The target is a DUF2089 domain-containing protein from Lacticaseibacillus: MTLNPILLLDEDDQEFVRQFVLSSGSLKKLSEKYSVSYPTIRLRLDRVIRKLKAAELDQKNKFQVSIMQMIIDDKFDLALAQEIIQKYKETTND

The starting antibody Fv, with heavy (HC) and light (LC) chains each numbered sequentially: VH: QVQLVQSGAEVKKPGSSVKVSCKASGYTFTNHEIEWVRQAPGQGLEWMGIIDPGDDYTDYNQRFKGRVTITADESTSTAYMELSSLRSEDTAVYYCARAISYTDNTESLWGQGTLVTVSS VL: DIVMTQTPLSLSVTPGQPASISCRSSQSLPPVLGINFLHWYLQKPGQSPQLLIYEVSNRASGVPDRFSGSGSGTDFTLKISRVEAEDVGVYYCMQRLLSPLTFGQGTKLEIK

Co-folded model of the target and the binder:
Amino acid sequence: MTLNPILLLDEDDQEFVRQFVLSSGSLKKLSEKYSVSYPTIRLRLDRVIRKLKAAELDQKNKFQVSIMQMIIDDKFDLALAQEIIQKYKETTND
Amino acid sequence: QVQLVQSGAEVKKPGSSVKVSCKASGYTFTNHEIEWVRQAPGQGLEWMGIIDPGDDYTDYNQRFKGRVTITADESTSTAYMELSSLRSEDTAVYYCARAISYTDNTESLWGQGTLVTVSS
Amino acid sequence: DIVMTQTPLSLSVTPGQPASISCRSSQSLPPVLGINFLHWYLQKPGQSPQLLIYEVSNRASGVPDRFSGSGSGTDFTLKISRVEAEDVGVYYCMQRLLSPLTFGQGTKLEIK
Repeated sequence: MTLNPILLLDEDDQEFVRQFVLSSGSLKKLSEKYSVSYPTIRLRLDRVIRKLKAAELDQKNKFQVSIMQMIIDDKFDLALAQEIIQKYKETTND
Repeated sequence: QVQLVQSGAEVKKPGSSVKVSCKASGYTFTNHEIEWVRQAPGQGLEWMGIIDPGDDYTDYNQRFKGRVTITADESTSTAYMELSSLRSEDTAVYYCARAISYTDNTESLWGQGTLVTVSS
Repeated sequence: DIVMTQTPLSLSVTPGQPASISCRSSQSLPPVLGINFLHWYLQKPGQSPQLLIYEVSNRASGVPDRFSGSGSGTDFTLKISRVEAEDVGVYYCMQRLLSPLTFGQGTKLEIK
């Protein structure tokens, strides 16, 4: 089950994303809004980007671990599990 | 791999200008800011300014009063720092550095430094 | 401009002993947007500066755990629990809250 990674961000990160969009992606406008240096806004954005990438990877890993656990629990054979994992990868464009 | 390579040492006369290049490789040039920092012999670090090649943003330490110009060329992944009206006090090693970033595995990236000597 | 003042400016330490470097800012550096603004750099002899500690207390990749940072407001500290020969160089604090971004004067660490 895959969630939009934005929904996995905490409240403060989601608010930053909202402000970024409302500023039409202007880091300069955000630096003026928050009265901080421009590199501060860049760093804040990079933190969100890193969290989004980690959330996407974690969801993929949890799915694979769940399928492998079902093999251990004798719910799938290995060949079927490998086919399911491969089809999932095809949908995530990996 | 991921690196910043600067142009070679220069010897200049007072009143002239110098333009130091900083070629980036191994990462997407427009995703990261480049800063310029100088260090006079035996002295500390002094921040000169910053450019975001992806957002047409520059900012300068006003101490230099418009003598510094920072530019970037996306097609060659190269940043430039030009310092005009050179004085003997401008003798220093000039570094380019990629600003702190969390989007890849390289948190810190500095060029090797460029010695600019201003002698009368 | 935010002035960053380091103490001491020079430090001579017996190998294996602790070291502590203080950095004081001329105005408070409170977190904004969950970002802390105080960073530490090390410049080893003959090398470019390298990031040591970012956002007050986070070690950069490859930095040994004998290095730690702390502080808030105007007072920040870098500690080395056991100094080793490879730790020689000049340590700089840096603020990134307001332009121009500024460094402290540097603290030279030598082995006694």

All structures and binding effects described here are computed, not measured.

Step 1. HC D52, in CDR-H2, packs against and hydrogen-bonds to target Y38 and forms a salt bridge with target R42. Would HC D52M count as affinity-maturing?

Result: No, it is predicted to erode affinity. No reliable bound structure emerges, but losing the charge pairing is a plausible cause.

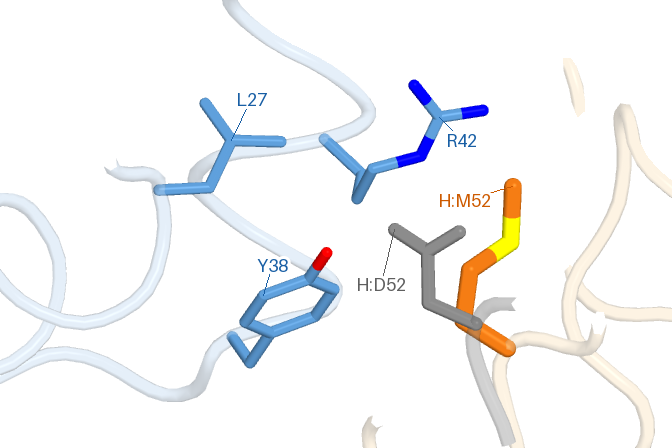
HC D52M, with the old side chain in gray, the new one in orange and target L27, Y38 and R42 in blue. Only one of the repeated predictions is pictured each time, with dashes for its possible hydrogen bonds; the text goes by what most predictions agree on, which may be fewer bonds.

Step 2. LC L33, in CDR-L1, rests against target Y34 and R44, and its backbone hydrogen-bonds to the latter. How does LC L33F affect binding strength?

Result: Predicted binding strength decreases. The mutant's placement is uncertain; a rigid ring may fit poorly where leucine sits.

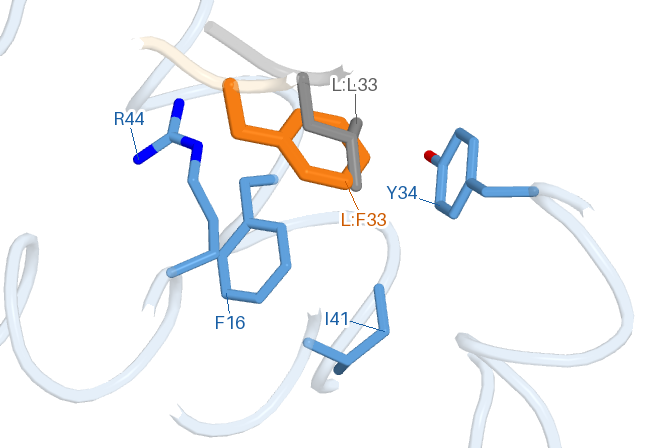
LC L33F beside target F16, Y34, I41 and R44.

Step 3. HC D52E lengthens the acidic side chain facing target Y38 and R42. Would it be worth keeping?

Result: No, modelled binding declines, with no dependable pose. Since the charge is preserved, aspartate's shorter reach probably matters too.

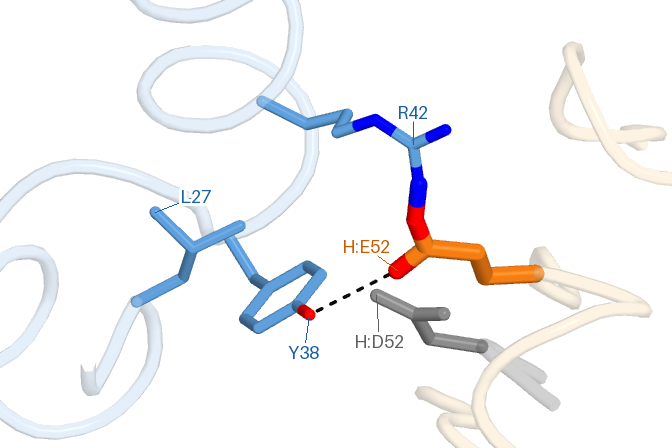
HC D52E beside target L27, Y38 and R42.

Step 4. LC L101, in CDR-L3, only grazes target S37 and P39. Does LC L101M give a stronger binder, a weaker binder or no change?

Result: No real change is predicted. Methionine settles against both residues without evident benefit, so the start remains the best design so far.

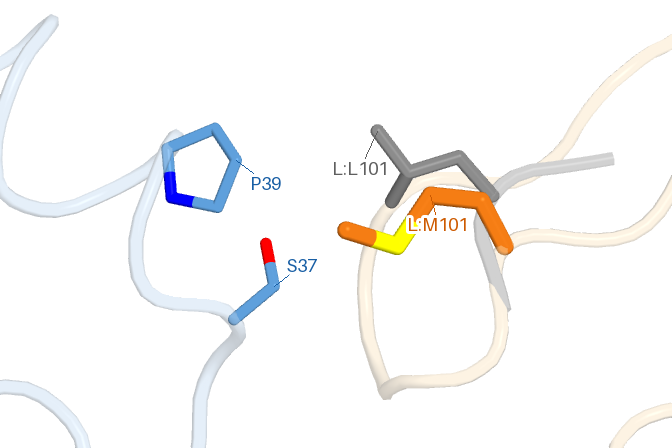
LC L101M near target S37 and P39.

Step 5. In CDR-H2, HC D52 engages target Y38 and R42, while HC Y57 lies against target K28 and Y38. What happens to binding with HC D52L/Y57Q?

Result: It is expected to weaken, and the complex cannot be modelled with confidence. Leucine cannot form the salt bridge, but either mutation could be responsible.

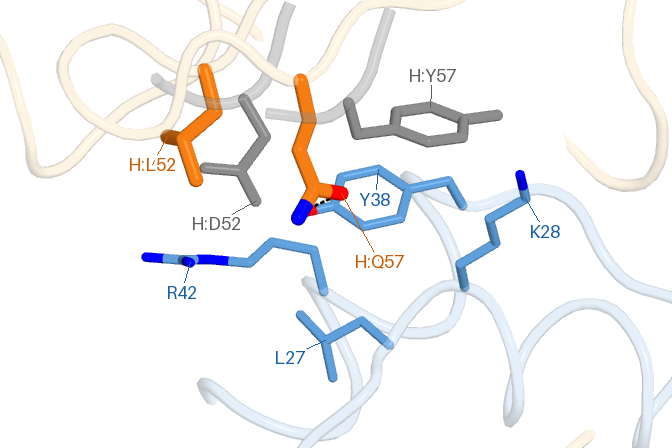
HC D52L/Y57Q with target L27, K28, Y38 and R42.

Step 6. HC T103, in CDR-H3, contacts the helical target residues D46 and I49. Would HC T103L mature affinity?

Result: Yes, predicted affinity rises, and the mutation is carried forward. Leucine touches the same residues, and its larger nonpolar surface probably suits target I49 better.

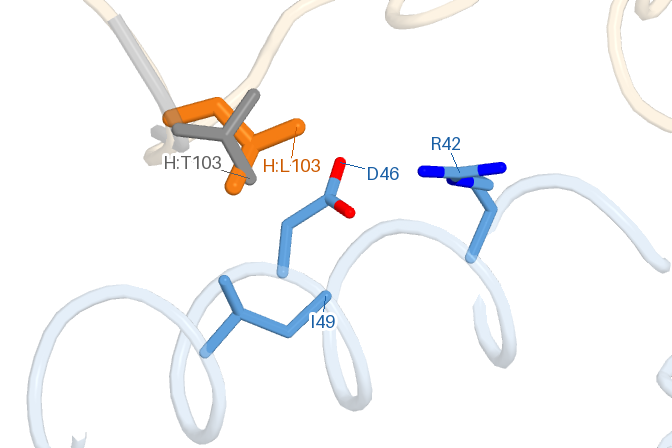
HC T103L near target R42, D46 and I49.

Step 7. HC Y102, in CDR-H3, lies across target L43, D46 and R47, and LC L33 meets target Y34 and R44. What is the impact of HC Y102S/LC L33F?

Result: Computed binding strength falls sharply, leaving no trustworthy pose. LC L33F is already unfavorable alone, and removing the tyrosine ring may compound the damage.

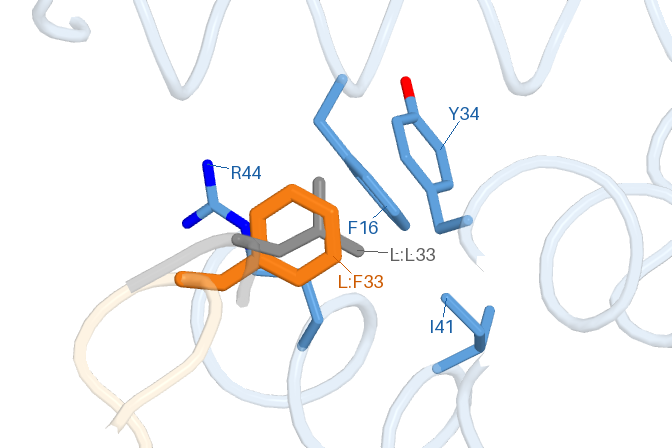
LC L33F, one of the pair, among target F16, Y34, I41 and R44.

Step 8. HC E33, in CDR-H1, sits against target Y38, P39 and R42. If HC E33Y were adopted, would it be worth keeping?

Result: No, predicted binding declines steeply. With no reliable structure to inspect, crowding by the ring is only a possible explanation.

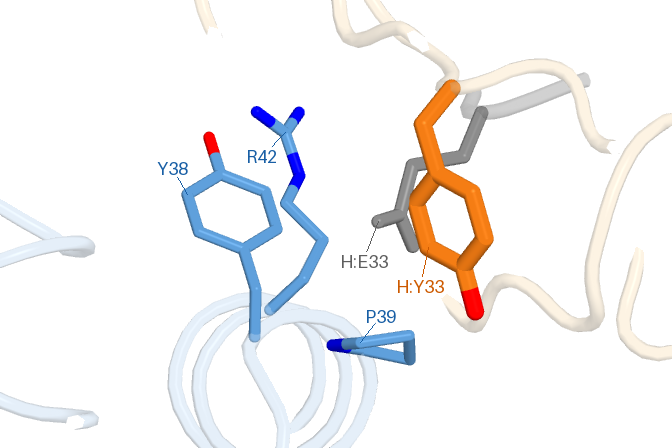
HC E33Y facing target Y38, P39 and R42.

Step 9. LC V32, in CDR-L1, touches V36 in a target loop. Where does LC V32R belong: stronger binder, weaker binder or no change?

Result: Essentially no change is predicted, so it is set aside. Arginine keeps that contact and hydrogen-bonds to the backbone of target Y34, while HC Y57 picks up target K28. The cost of shedding water may offset the new bond.

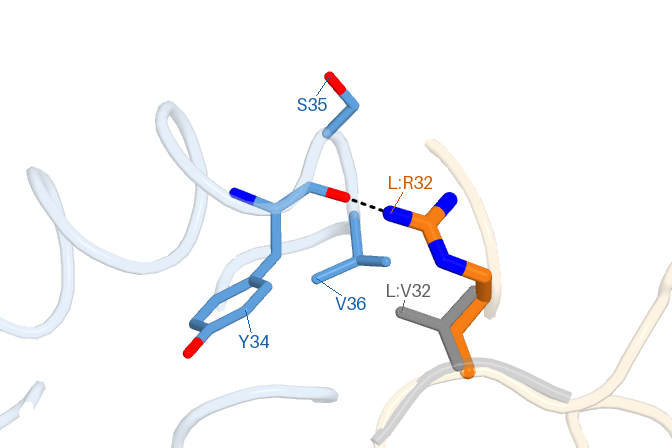
LC V32R alongside target Y34, S35 and V36.

Step 10. HC E33W replaces the glutamate against target Y38, P39 and R42 with tryptophan. What happens to binding?

Result: It gets much weaker in the model, and no convincing pose is found. Together with the tyrosine result, this suggests little room for bulky aromatics.

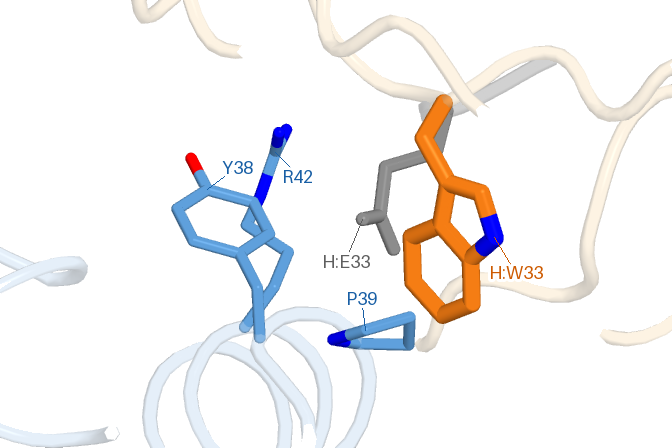
HC E33W facing target Y38, P39 and R42.

Step 11. HC E33L puts leucine in place of that same glutamate, beside target Y38, P39 and R42. Is this an affinity-maturing change?

Result: Yes, computed affinity improves, and it joins HC T103L in the best design so far. Leucine keeps those neighbors, and HC Y57 gains contact with target K28. The site apparently prefers moderate hydrophobic bulk to a charge that is costly to bury.

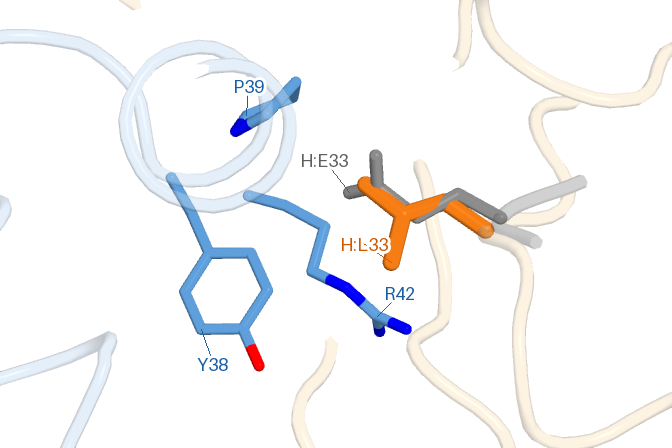
HC E33L facing target Y38, P39 and R42.

Step 12. HC Y57 leans on target K28 and Y38. What does HC Y57R do to binding strength?

Result: Predicted strength drops greatly, and the binding mode is unresolved. Arginine gives up aromatic packing and may be repelled by the target's lysine.

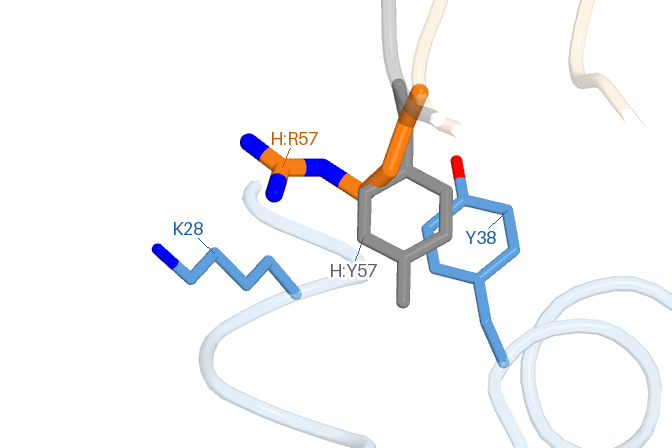
HC Y57R next to target K28 and Y38.

Step 13. LC S99, in CDR-L3, just brushes target S37. Would LC S99Q be worth keeping?

Result: Not especially; modelled binding barely changes, and serine stays. Glutamine packs against target S37 and hydrogen-bonds to the backbone of target Y38, but LC F37 loses target V36, perhaps cancelling the gain.

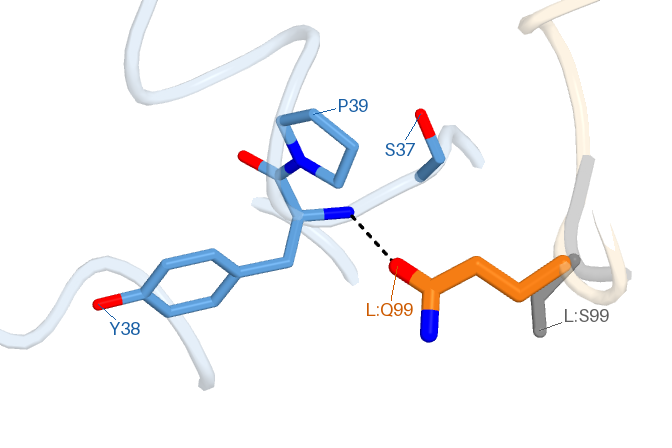
LC S99Q near target S37, Y38 and P39.

Step 14. HC L33 contacts target Y38, P39 and R42, and HC S101, in CDR-H3, hydrogen-bonds to target D46. Is HC L33Y/S101D stronger, weaker or unchanged?

Result: A far weaker binder is predicted. HC Y33 loses target Y38, HC D101 trades the hydrogen bond for a salt bridge with target R50, and LC F37 loses target V36. Aromatic bulk and repulsion from target D46 could both contribute.

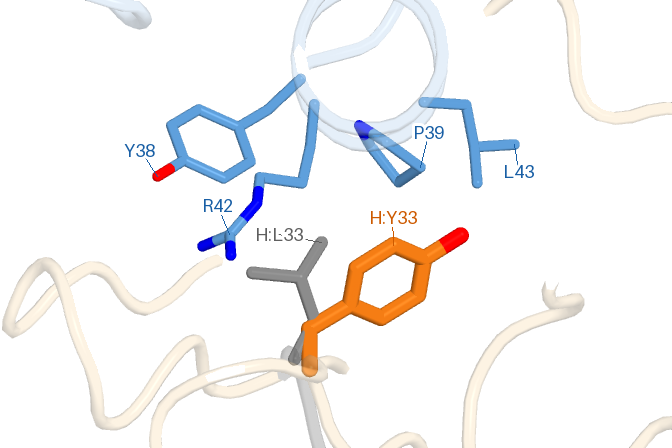
HC L33Y, one of the pair, with target Y38, P39, R42 and L43.

Step 15. LC G34, in CDR-L1, hydrogen-bonds through its backbone to target R47. What happens if we go with LC G34Y?

Result: Predicted binding is roughly unchanged, so glycine stays. Tyrosine preserves the backbone bond and adds packing and a hydrogen bond with target D12, while HC N105 bonds to target R50. These additions may be too exposed to help.

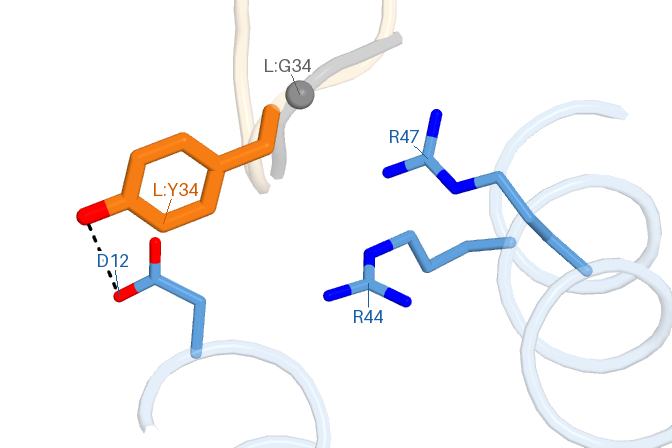
LC G34Y with target D12, R44 and R47.

Step 16. HC I50, in CDR-H2, presses on target P39, while LC L98, in CDR-L3, scarcely reaches target S35 and S37. Would HC I50Q/LC L98P mature affinity?

Result: No, it severely erodes predicted affinity. Glutamine only skims target P39, and proline makes no lasting contact. Among other shifts, LC L33 loses its backbone bond to target R44. Lost hydrophobic packing, a loop distorted by proline, or both may be responsible.

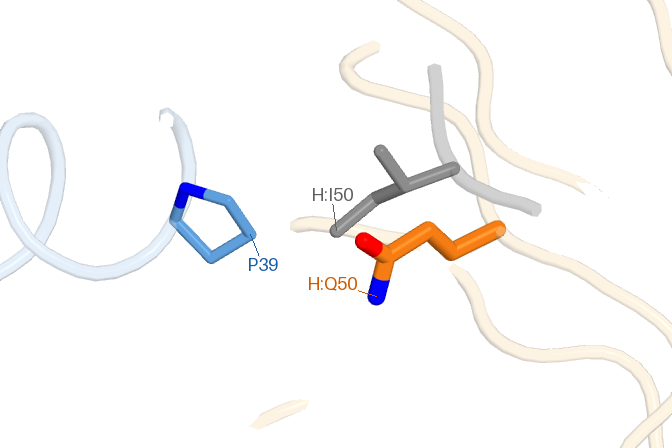
HC I50Q, one of the pair, beside target P39.

Step 17. HC D52 hydrogen-bonds to target Y38 and pairs with the charge of target R42. What is the impact of HC D52Y?

Result: Modelled binding strength decreases. Tyrosine packs against both residues and hydrogen-bonds to the arginine, which gains a salt bridge with HC D55 but loses its bond to the HC N31 backbone. This network seems a poor substitute for the original.

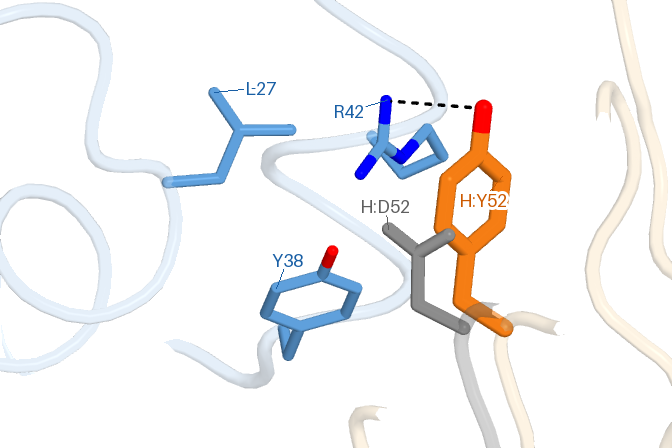
HC D52Y beside target L27, Y38 and R42.

Step 18. HC Y102 now covers target L43, D46, R47 and R50, and LC F37, in CDR-L1, touches target V36 and T40. Would HC Y102F/LC F37T be worth keeping?

Result: Yes, predicted binding improves, and both are kept. Phenylalanine retains all of tyrosine's partners except target R50, and threonine touches only target T40. The reduced contacts do not explain the gain, and neither mutation can be credited alone.

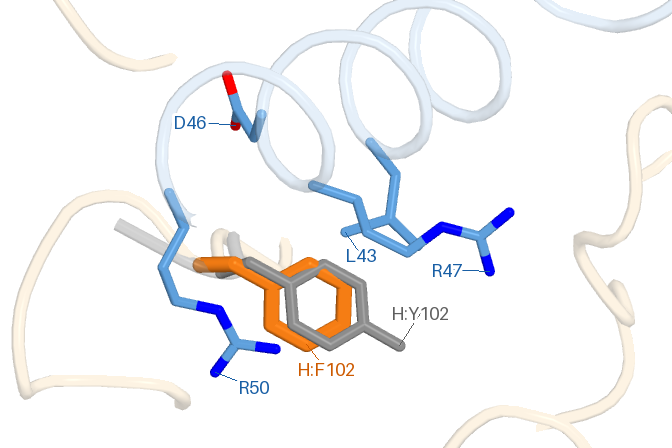
HC Y102F, one of the pair, with target L43, D46, R47 and R50.

The best design overall, predicted to bind far better than the start, carries HC E33L/Y102F/T103L and LC F37T: VH: QVQLVQSGAEVKKPGSSVKVSCKASGYTFTNHLIEWVRQAPGQGLEWMGIIDPGDDYTDYNQRFKGRVTITADESTSTAYMELSSLRSEDTAVYYCARAISFLDNTESLWGQGTLVTVSS VL: DIVMTQTPLSLSVTPGQPASISCRSSQSLPPVLGINTLHWYLQKPGQSPQLLIYEVSNRASGVPDRFSGSGSGTDFTLKISRVEAEDVGVYYCMQRLLSPLTFGQGTKLEIK

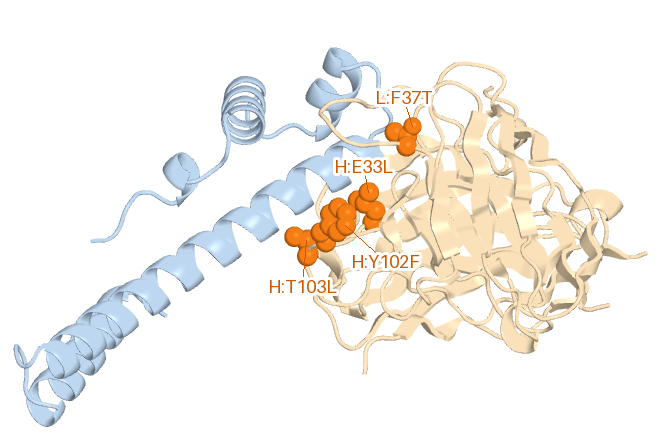
The final complex, with the target in pale blue, the binder in pale orange and side chains that differ from the start as orange spheres.

Against this target, the predictions favor well-fitted nonpolar side chains along its helical stretch from Y38 to I49. That means leucine at HC 33 against target Y38, P39 and R42, and leucine at HC 103 against target D46 and I49. Phenylalanine at HC 102 and threonine at LC 37 are favored as a pair.

They also favor keeping the short, acidic HC D52 for target Y38 and R42, the aromatic HC Y57 for target K28 and Y38, and LC L33 for target Y34 and R44. The case for HC I50 and S101 rests only on paired mutations. Backbone hydrogen bonds from LC L33, G34, R96 and L97 hold target S37, T40, R44 and R47 in the model.

The predictions argue against aromatics at position 33 of either chain, arginine at HC 57, and replacing HC D52, even with glutamate. Larger side chains at LC 32, 34, 99 and 101 add contacts without improving predicted binding, so fit appears to matter more than added contact.